# Editing an antibody Fv against a DUF2795 domain-containing protein

Target, a DUF2795 domain-containing protein from Pseudonocardiaceae: MVSVVINVDSMAGAVPVTRFEILDAVEGAFVRRPVTKSELLESARDAGARVELLATLNRLRDRRFSNARDLWADLEDVPVDR

Starting design: VH: QVQLQESGPGLVKPSETLSLTCTVSGGSISSRGDRWGWIRQPPGKGLEWIGSIYPNGNALYNPSLKSRVTISVDTSKNQFSLKMNSMTAADTAVYYCARKSVPTPTSGGRYTYPDSVYWGQGTLVTVSS VL: QSALTQPPSVSGAPGQRVAISCTGSSANADGDRIVHWYQQLPRTAPKLLIYGNRNRASGVPDRFSGSQSGTSASLVITGLQPEDEADYFCQSTDLNTTDKVFGTGTKVTVL

Structure prediction before any mutation:
Amino acid sequence: MVSVVINVDSMAGAVPVTRFEILDAVEGAFVRRPVTKSELLESARDAGARVELLATLNRLRDRRFSNARDLWADLEDVPVDR
Amino acid sequence: QVQLQESGPGLVKPSETLSLTCTVSGGSISSRGDRWGWIRQPPGKGLEWIGSIYPNGNALYNPSLKSRVTISVDTSKNQFSLKMNSMTAADTAVYYCARKSVPTPTSGGRYTYPDSVYWGQGTLVTVSS
Amino acid sequence: QSALTQPPSVSGAPGQRVAISCTGSSANADGDRIVHWYQQLPRTAPKLLIYGNRNRASGVPDRFSGSQSGTSASLVITGLQPEDEADYFCQSTDLNTTDKVFGTGTKVTVL
Repeated sequence: MVSVVINVDSMAGAVPVTRFEILDAVEGAFVRRPVTKSELLESARDAGARVELLATLNRLRDRRFSNARDLWADLEDVPVDR
Repeated sequence: QVQLQESGPGLVKPSETLSLTCTVSGGSISSRGDRWGWIRQPPGKGLEWIGSIYPNGNALYNPSLKSRVTISVDTSKNQFSLKMNSMTAADTAVYYCARKSVPTPTSGGRYTYPDSVYWGQGTLVTVSS
Repeated sequence: QSALTQPPSVSGAPGQRVAISCTGSSANADGDRIVHWYQQLPRTAPKLLIYGNRNRASGVPDRFSGSQSGTSASLVITGLQPEDEADYFCQSTDLNTTDKVFGTGTKVTVL
């Protein structure tokens, strides 16, 4: 069996998702609070979020979010920056 | 390449409303994911974020200015605007419009998140009797 | 919103290293911020230099670097050049509130 070595430098979108990237995509949703998971996903799609970012947002619980701090409670494994 | 140009009065009387327009050329203001903002700088001093309008159509404002600021978009003219009520001498500043682009993936699996990639040249607004 | 504290000025001879600190107030001490750095040459609009704490913007030489630790961020210029003489501003985004705050600015003088 031939192992395929994937060069991380050659793969677009291989970069880990960060809290900064998430907030950059969804901060516009927090004009009206609280915000639902569905509204956060829509805001990210409107911002042109890459598929990995949308997948990360899909891990949010289906609840209301009063500010961005509430996001991190559901996404504790997501680092602040790279 | 996208360019931004601020336009509006250079002189505003105290208590009056400032209206500024930012004209976008070399690209569409309706481009998906782009965000548009206003920043100001009093002469010889630092920068202050005023507010930004986001792809979902919402505008977020600096809390200290929120009560008197409105940012709007006119897609037919490829422009966005700032309206600031109740101007005082403390509001004398150079006003900049700016564009923040979506992150662009690089061939090395990296991307950049510029907070304000393209700035206009700025326009001085003086608040004086 | 309180501005982030920067030294008013720093100076160095060509080829030397300078560092600019960017420090939040105690209310901003929790470390949940992302810091950007801007260079402003005389009579020009600011230009993005460092994005997301440590990422260089396109075209920025690698002698510019950024870091963030706790409540403080730092911009370092190694191999200082005459063209680096400018004002430098940090800007933070609070990851909990989305608030954006600029630093007070630092004038870099090349001796």

The site centers on a target helix presenting hydrophobic F20 and L23 beside acidic E21, D24 and E27. Initially, heavy R35 and K100 pair with target D24, light K100 pairs with E27, and light I34, H36 and Y51 gather around F20. Flanking contacts include target R50 and D81.

All structures and binding outcomes here come from computer prediction rather than measurement. Numbering runs sequentially along each chain, without an antibody scheme. Each candidate is built from and compared with the working design, the best so far.

## Heavy Y111T

Would heavy Y111T strengthen the predicted grip on the target?

Result: No, modelled binding stays roughly where it is. The CDR-H3 tyrosine lies against target V15, E21 and R50, hydrogen bonding to the last two. The smaller threonine makes no lasting contact, which suggests those interactions are dispensable. The starting design is kept.

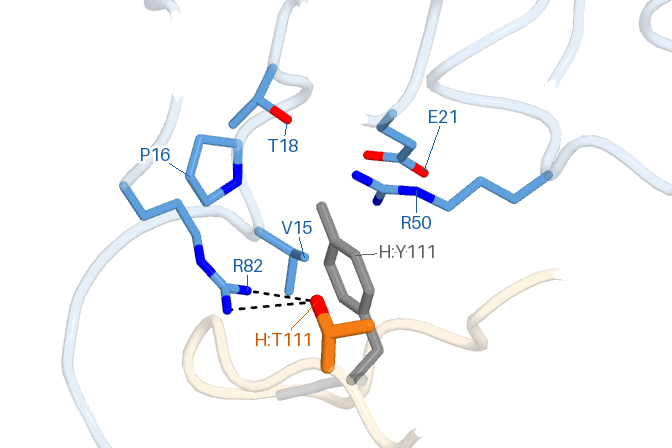
Heavy Y111T near target V15, E21 and R50, with the old side chain gray, the new one orange and target residues blue. Here and below, any dashes link polar atoms that lie close in one sampled model; the text follows the consensus of the predictions, so the two can differ.

## Heavy Y54H/L60P, light N53F

Should heavy Y54H/L60P with light N53F be considered a predicted gain in binding?

Result: No, it is predicted to lose binding and is dropped. In CDR-H2, histidine and proline keep their predecessors' packing around target E27, but the tyrosine's hydrogen bond disappears. In CDR-L2, phenylalanine cannot replace asparagine's hydrogen bond to target D81. Either loss, or backbone strain from proline, could be responsible.

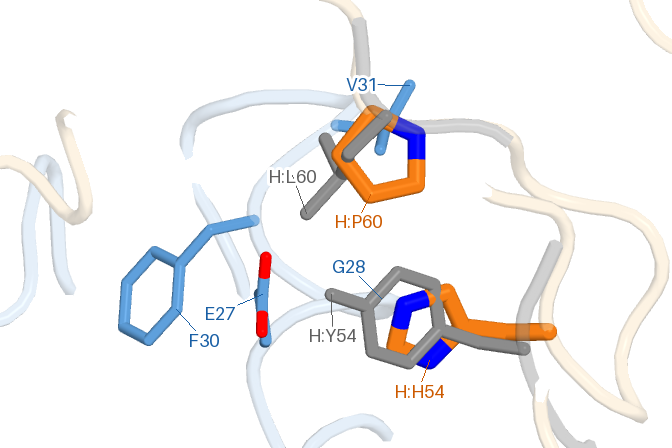
Heavy Y54H/L60P beside target E27, G28 and V31.

## Heavy L60A/G108N/Y111S

Is heavy L60A/G108N/Y111S expected to bind worse than the working design?

Result: No, it is expected to bind about the same. Alanine gives up most of leucine's packing on target E27 and V31, serine only grazes V15, and position 108 has no stable contact either way. Large side chains at heavy 60 and 111 appear optional. The edits are not kept.

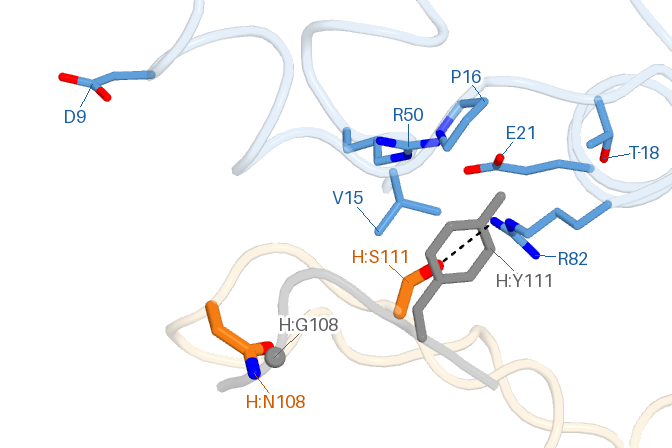
Heavy Y111S/G108N with target V15, E21 and R50.

## Heavy L60I, light D32E/L95K

Would heavy L60I with light D32E/L95K tighten the modelled grip?

Result: No, the modelled grip weakens, and the candidate is discarded. Heavy I60 keeps target V31 but loses E27, while light E32 gains a salt bridge to R19. In CDR-L3, lysine abandons leucine's packing on target L23 and V80 and its backbone hydrogen bond to W72. Placing a charge at this hydrophobic patch is a plausible, unisolated cause.

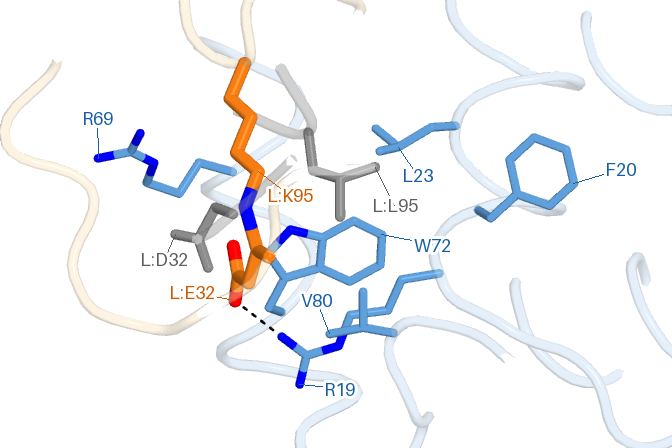
Light L95K/D32E among target R19, L23, W72 and V80.

## Heavy P103A, light T98I

Does heavy P103A with light T98I count as a predicted gain in binding?

Result: Yes, it gains predicted binding and becomes the working design. Heavy P103 has no regular contact, whereas alanine meets target F20 and hydrogen bonds to D24 through its backbone, which proline's nitrogen cannot do. Light I98 covers target L23 and E27 as threonine does, with a more hydrophobic surface. Either edit could explain the gain.

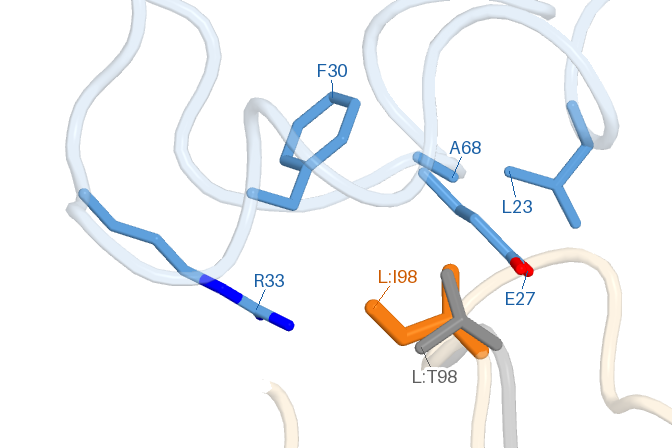
Light T98I beside target L23, E27 and F30.

## Heavy G33K, light I34M/K100R

Is predicted binding worse after heavy G33K with light I34M/K100R?

Result: Yes, it is predicted to bind worse and is set aside. Light M34 retains target F20 and adds D81, and light R100 preserves the E27 salt bridge. In CDR-H1, lysine loses glycine's backbone hydrogen bond to target D46, and neighboring heavy R32 loses its bond to R45. That loop may be disturbed, though the light edits could also contribute.

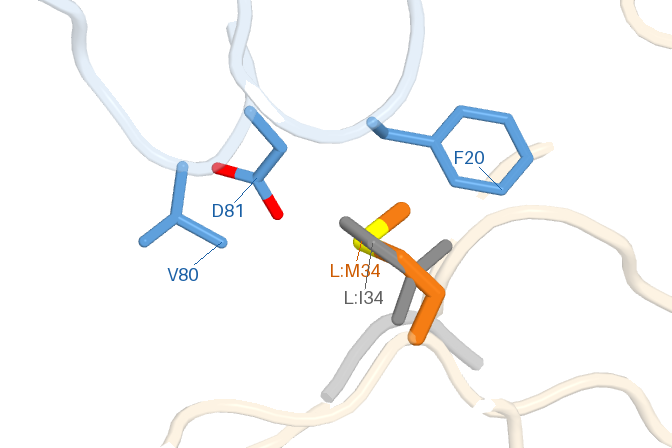
Light I34M near target F20, V80 and D81.

## Heavy R35K/Y54F

Would heavy R35K/Y54F give a stronger predicted hold on the target?

Result: No, the predicted hold changes little, so the working design stands. Lysine keeps arginine's hydrogen bond to the target D24 backbone and forms salt bridges with D24 and E27. Phenylalanine preserves the packing on E27 and G28 without tyrosine's hydrogen bond. The hydroxyl may be expendable, or the new salt bridges may compensate.

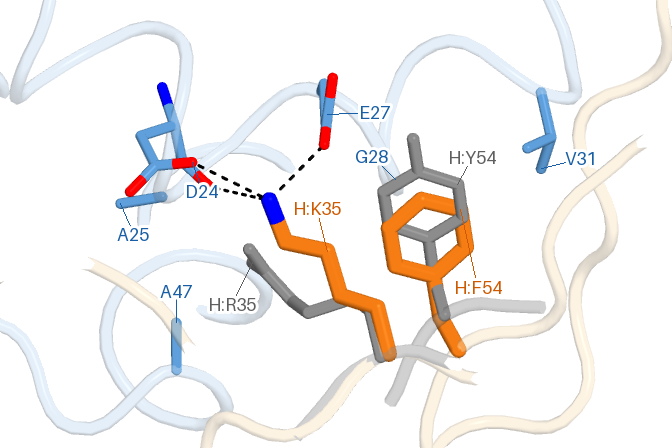
Heavy R35K/Y54F facing target D24, E27 and G28.

## Heavy T106S

Should heavy T106S be considered a gain in modelled binding?

Result: No, it is neutral in the model and is not adopted. Neither residue at this CDR-H3 position holds a contact with the target, so removing a methyl group presumably costs little.

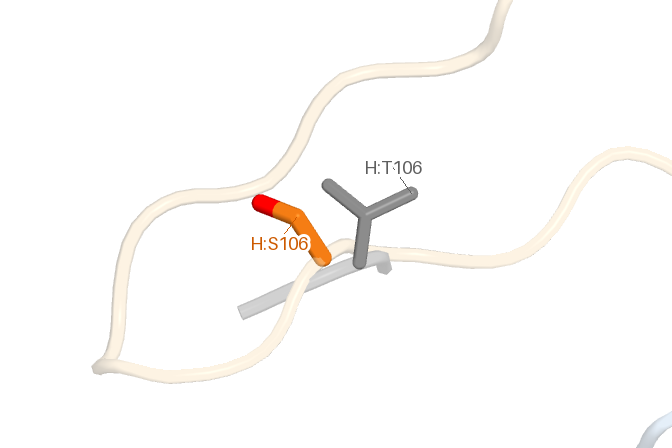
Heavy T106S, with no target residue close enough to be drawn.

## Heavy Y111T/P114V, light T93I

Does heavy Y111T/P114V with light T93I leave the binder worse in the prediction?

Result: No, it is predicted to bind better, and all three edits carry forward. Tyrosine's packing on target V15 becomes a backbone-to-backbone hydrogen bond from heavy T111. Heavy 114 remains out of steady contact, and light I93 only brushes target L23. Heavy T104 gains target R50, while heavy A103 loses F20 and D24. Y111T alone was neutral earlier, so the gain may reflect a jointly reshaped CDR-H3.

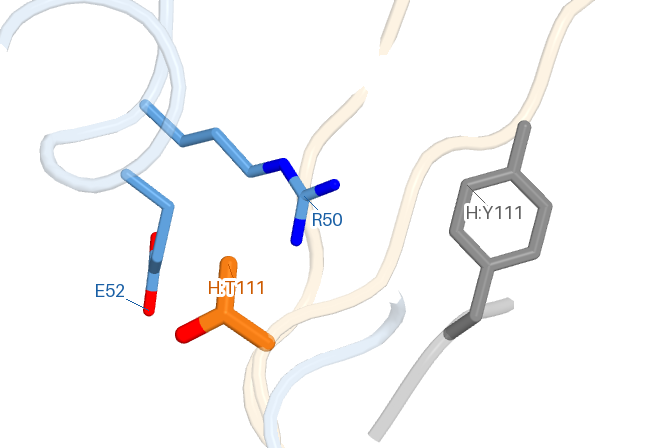
Heavy Y111T near target R50 and E52, with the old binder laid onto the new pose.

## Heavy N56L, light I98V

Would heavy N56L with light I98V strengthen the computed grip?

Result: No, the computed grip is weaker, and neither edit stays. Leucine cannot make asparagine's hydrogen bond to the target G28 backbone. Valine, one carbon shorter than isoleucine, keeps target E27 but lets go of L23 and F30. Heavy T111 also loses its bond to target V15, so several explanations compete.

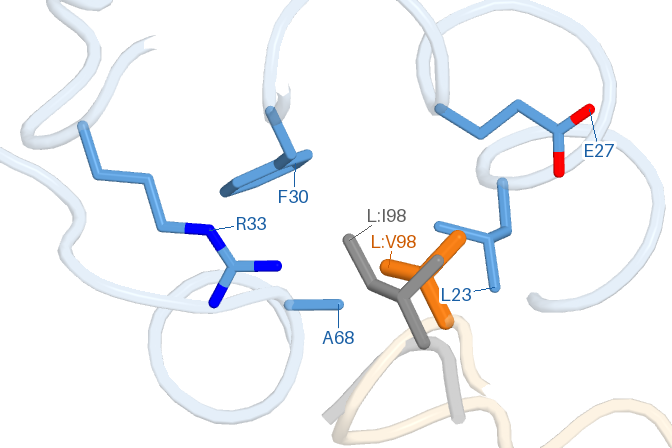
Light I98V with target L23, E27 and F30.

## Light D32N

Should light D32N be considered a predicted gain-of-binding variant?

Result: Yes, it gains predicted binding and becomes the working design. In CDR-L1, aspartate's salt bridge to target R19 becomes a neutral hydrogen bond, and light N96 loses a hydrogen bond to target W72. These contacts do not explain the gain. Possibly a neutral amide is easier to bury, or better tolerated by an acidic target.

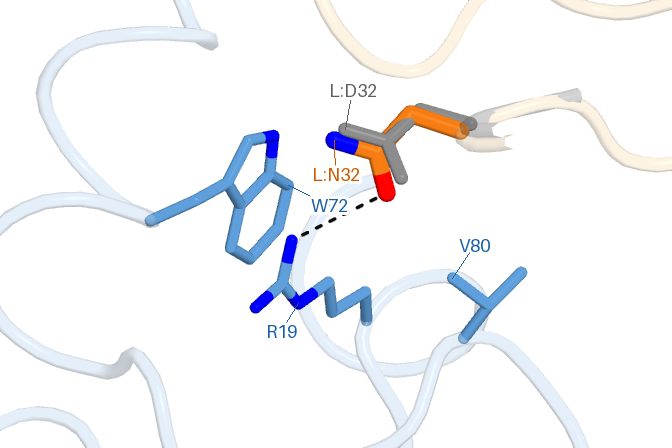
Light D32N near target R19, W72 and V80.

## Heavy T104Q, light N55E

Is heavy T104Q with light N55E a worse predicted binder than the working design?

Result: No, predicted binding is about the same, and the edits are left behind. Glutamine trades threonine's packing on target R50 for hydrogen bonds to the G48 and R50 backbone. Light 55 only skims target R82 in either form. Heavy Y113 loses target E21 and D24, perhaps offsetting the new bonds.

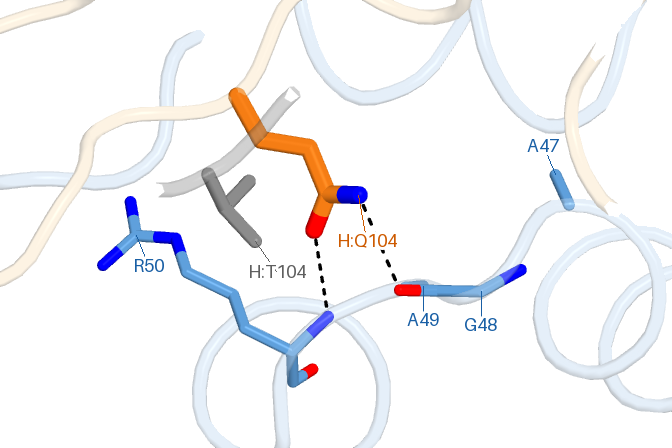
Heavy T104Q beside target G48 and R50, with the old binder laid onto the new pose.

## Light I98F

Would light I98F improve the predicted grip on the target?

Result: No, it loosens the predicted grip, so isoleucine stays. Phenylalanine keeps target L23, E27 and F30 and adds A68. However, light L95 loses its packing on target W72, and light N96 its backbone bond to A68. The bulky ring probably displaces its CDR-L3 neighbors.

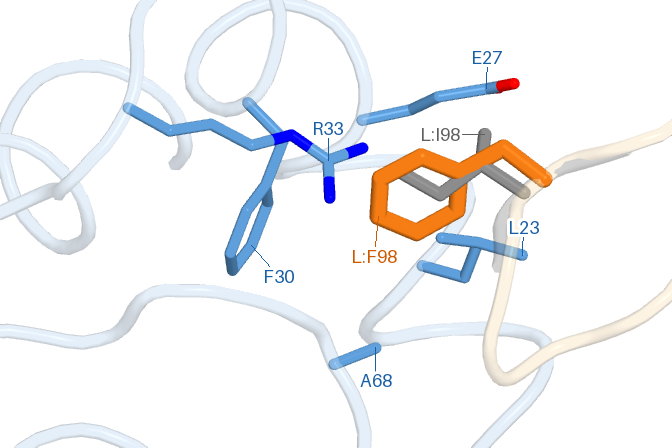
Light I98F among target L23, E27, F30 and A68.

## Heavy T111Y, light N32D/I98T

Does heavy T111Y with light N32D/I98T qualify as a gain in computed binding?

Result: No, computed binding falls, and these reversions to starting residues are rejected. Tyrosine loses the backbone bond to target V15, aspartate restores the R19 salt bridge, and threonine packs on L23 without E27 or F30. The outcome agrees with the earlier gains but cannot apportion them.

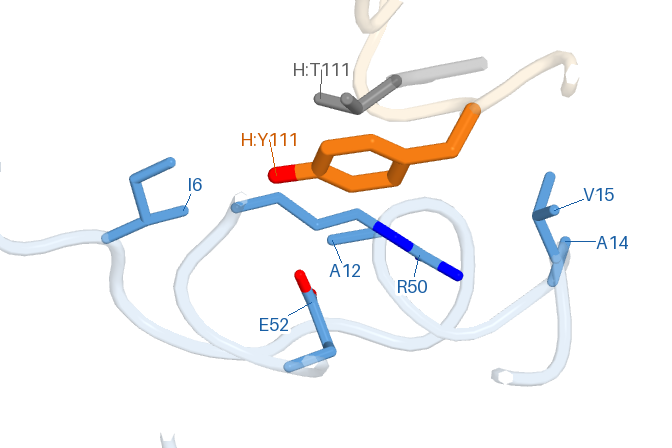
Heavy T111Y near target A14, V15 and R50.

## Heavy T112P, light I98P

Is the binder expected to do worse after heavy T112P with light I98P?

Result: Yes, it is expected to bind worse, and the working design remains. Heavy 112 makes only glancing contact with target V15 before and after. Light P98 retains target L23 but loses E27 and F30. Reduced coverage is a likely cost, though either proline could also distort its loop.

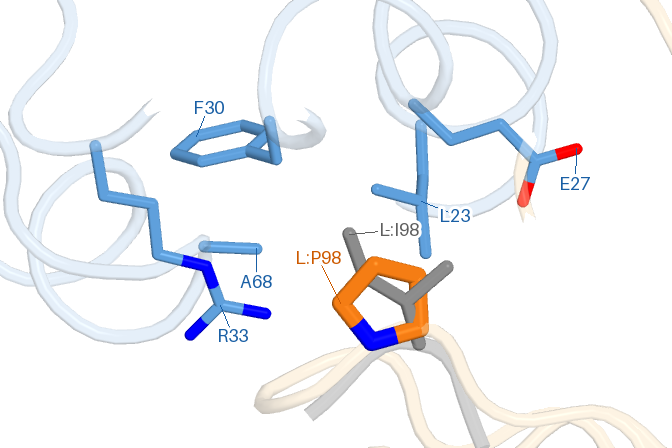
Light I98P beside target L23, E27 and F30.

## Heavy N58L

Would heavy N58L strengthen the modelled hold on the target?

Result: No, modelled binding stays about level, and asparagine is retained. Leucine in CDR-H2 still rests on target V31 but cannot hydrogen bond to the G28 backbone. That bond seems unnecessary, or greater hydrophobicity makes up for it.

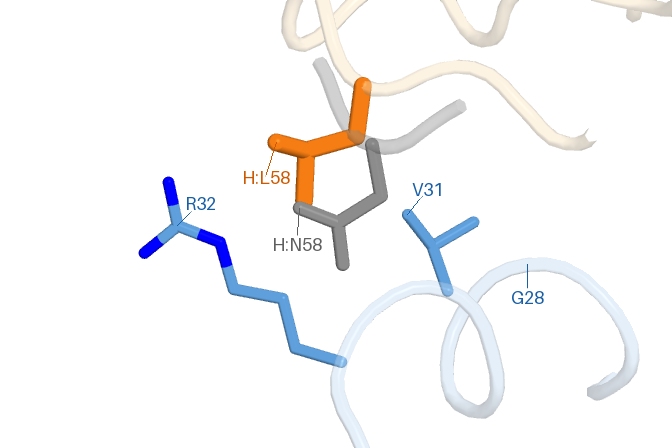
Heavy N58L near target G28 and V31.

## Heavy G33W/Y113I/D115W

Should heavy G33W/Y113I/D115W be considered a predicted gain in binding?

Result: No, it is predicted to be neutral and is not carried forward. Heavy W33, like glycine, only grazes target A47 and G48. Heavy I113 keeps target E21 and gains V15, but loses F20 and the hydrogen bond to D24. Heavy W115 removes a negative charge near target D24 and covers F20 instead. The gains and losses may cancel.

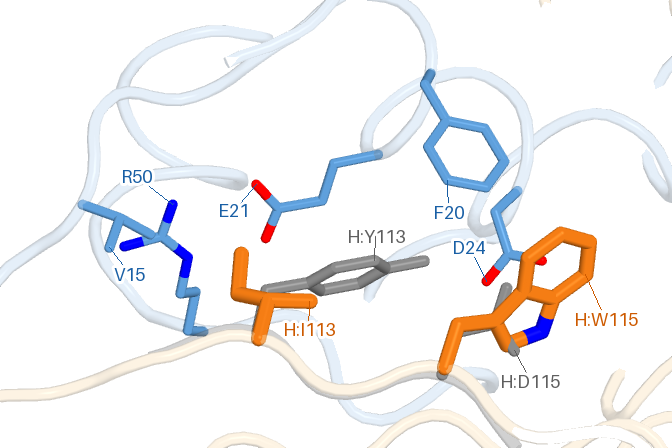
Heavy Y113I/D115W with target V15, F20, E21 and D24.

## The final design and the target's preferences

The best design carries heavy P103A/Y111T/P114V and light D32N/T93I/T98I. It is predicted to bind far better than the start, with a confidently modelled interface.

Final design: VH: QVQLQESGPGLVKPSETLSLTCTVSGGSISSRGDRWGWIRQPPGKGLEWIGSIYPNGNALYNPSLKSRVTISVDTSKNQFSLKMNSMTAADTAVYYCARKSVATPTSGGRTTYVDSVYWGQGTLVTVSS VL: QSALTQPPSVSGAPGQRVAISCTGSSANADGNRIVHWYQQLPRTAPKLLIYGNRNRASGVPDRFSGSQSGTSASLVITGLQPEDEADYFCQSIDLNTIDKVFGTGTKVTVL

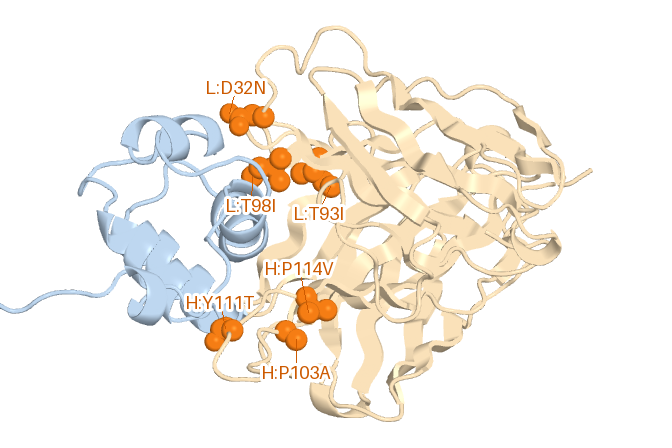
The final complex, with the target pale blue, the binder pale orange and side chains that differ from the start as orange spheres.

The predictions favor hydrophobic coverage of target F20, L23, F30 and W72, shared among light I34, H36, L95 and I98 and heavy Y113. Isoleucine fits best among the residues tried at light 98: phenylalanine fares worse alone, as do valine, threonine and proline alongside other edits.

Target D24 and E27 meet positive side chains at heavy 35, heavy 100 and light 100, although these are never tested with neutral replacements. Opposite target R19, the predictions prefer neutral asparagine to aspartate at light 32. In CDR-H3, they favor A103, T111 and V114 in combination, with a backbone bond to target V15. Heavy 58 and 106 tolerate the substitutions tried.

The predictions argue against extra bulk at light 98 and, less firmly because other edits came along, against shrinking that side chain, placing lysine at light 95 or heavy 33, or removing light N53's hydrogen bond to target D81.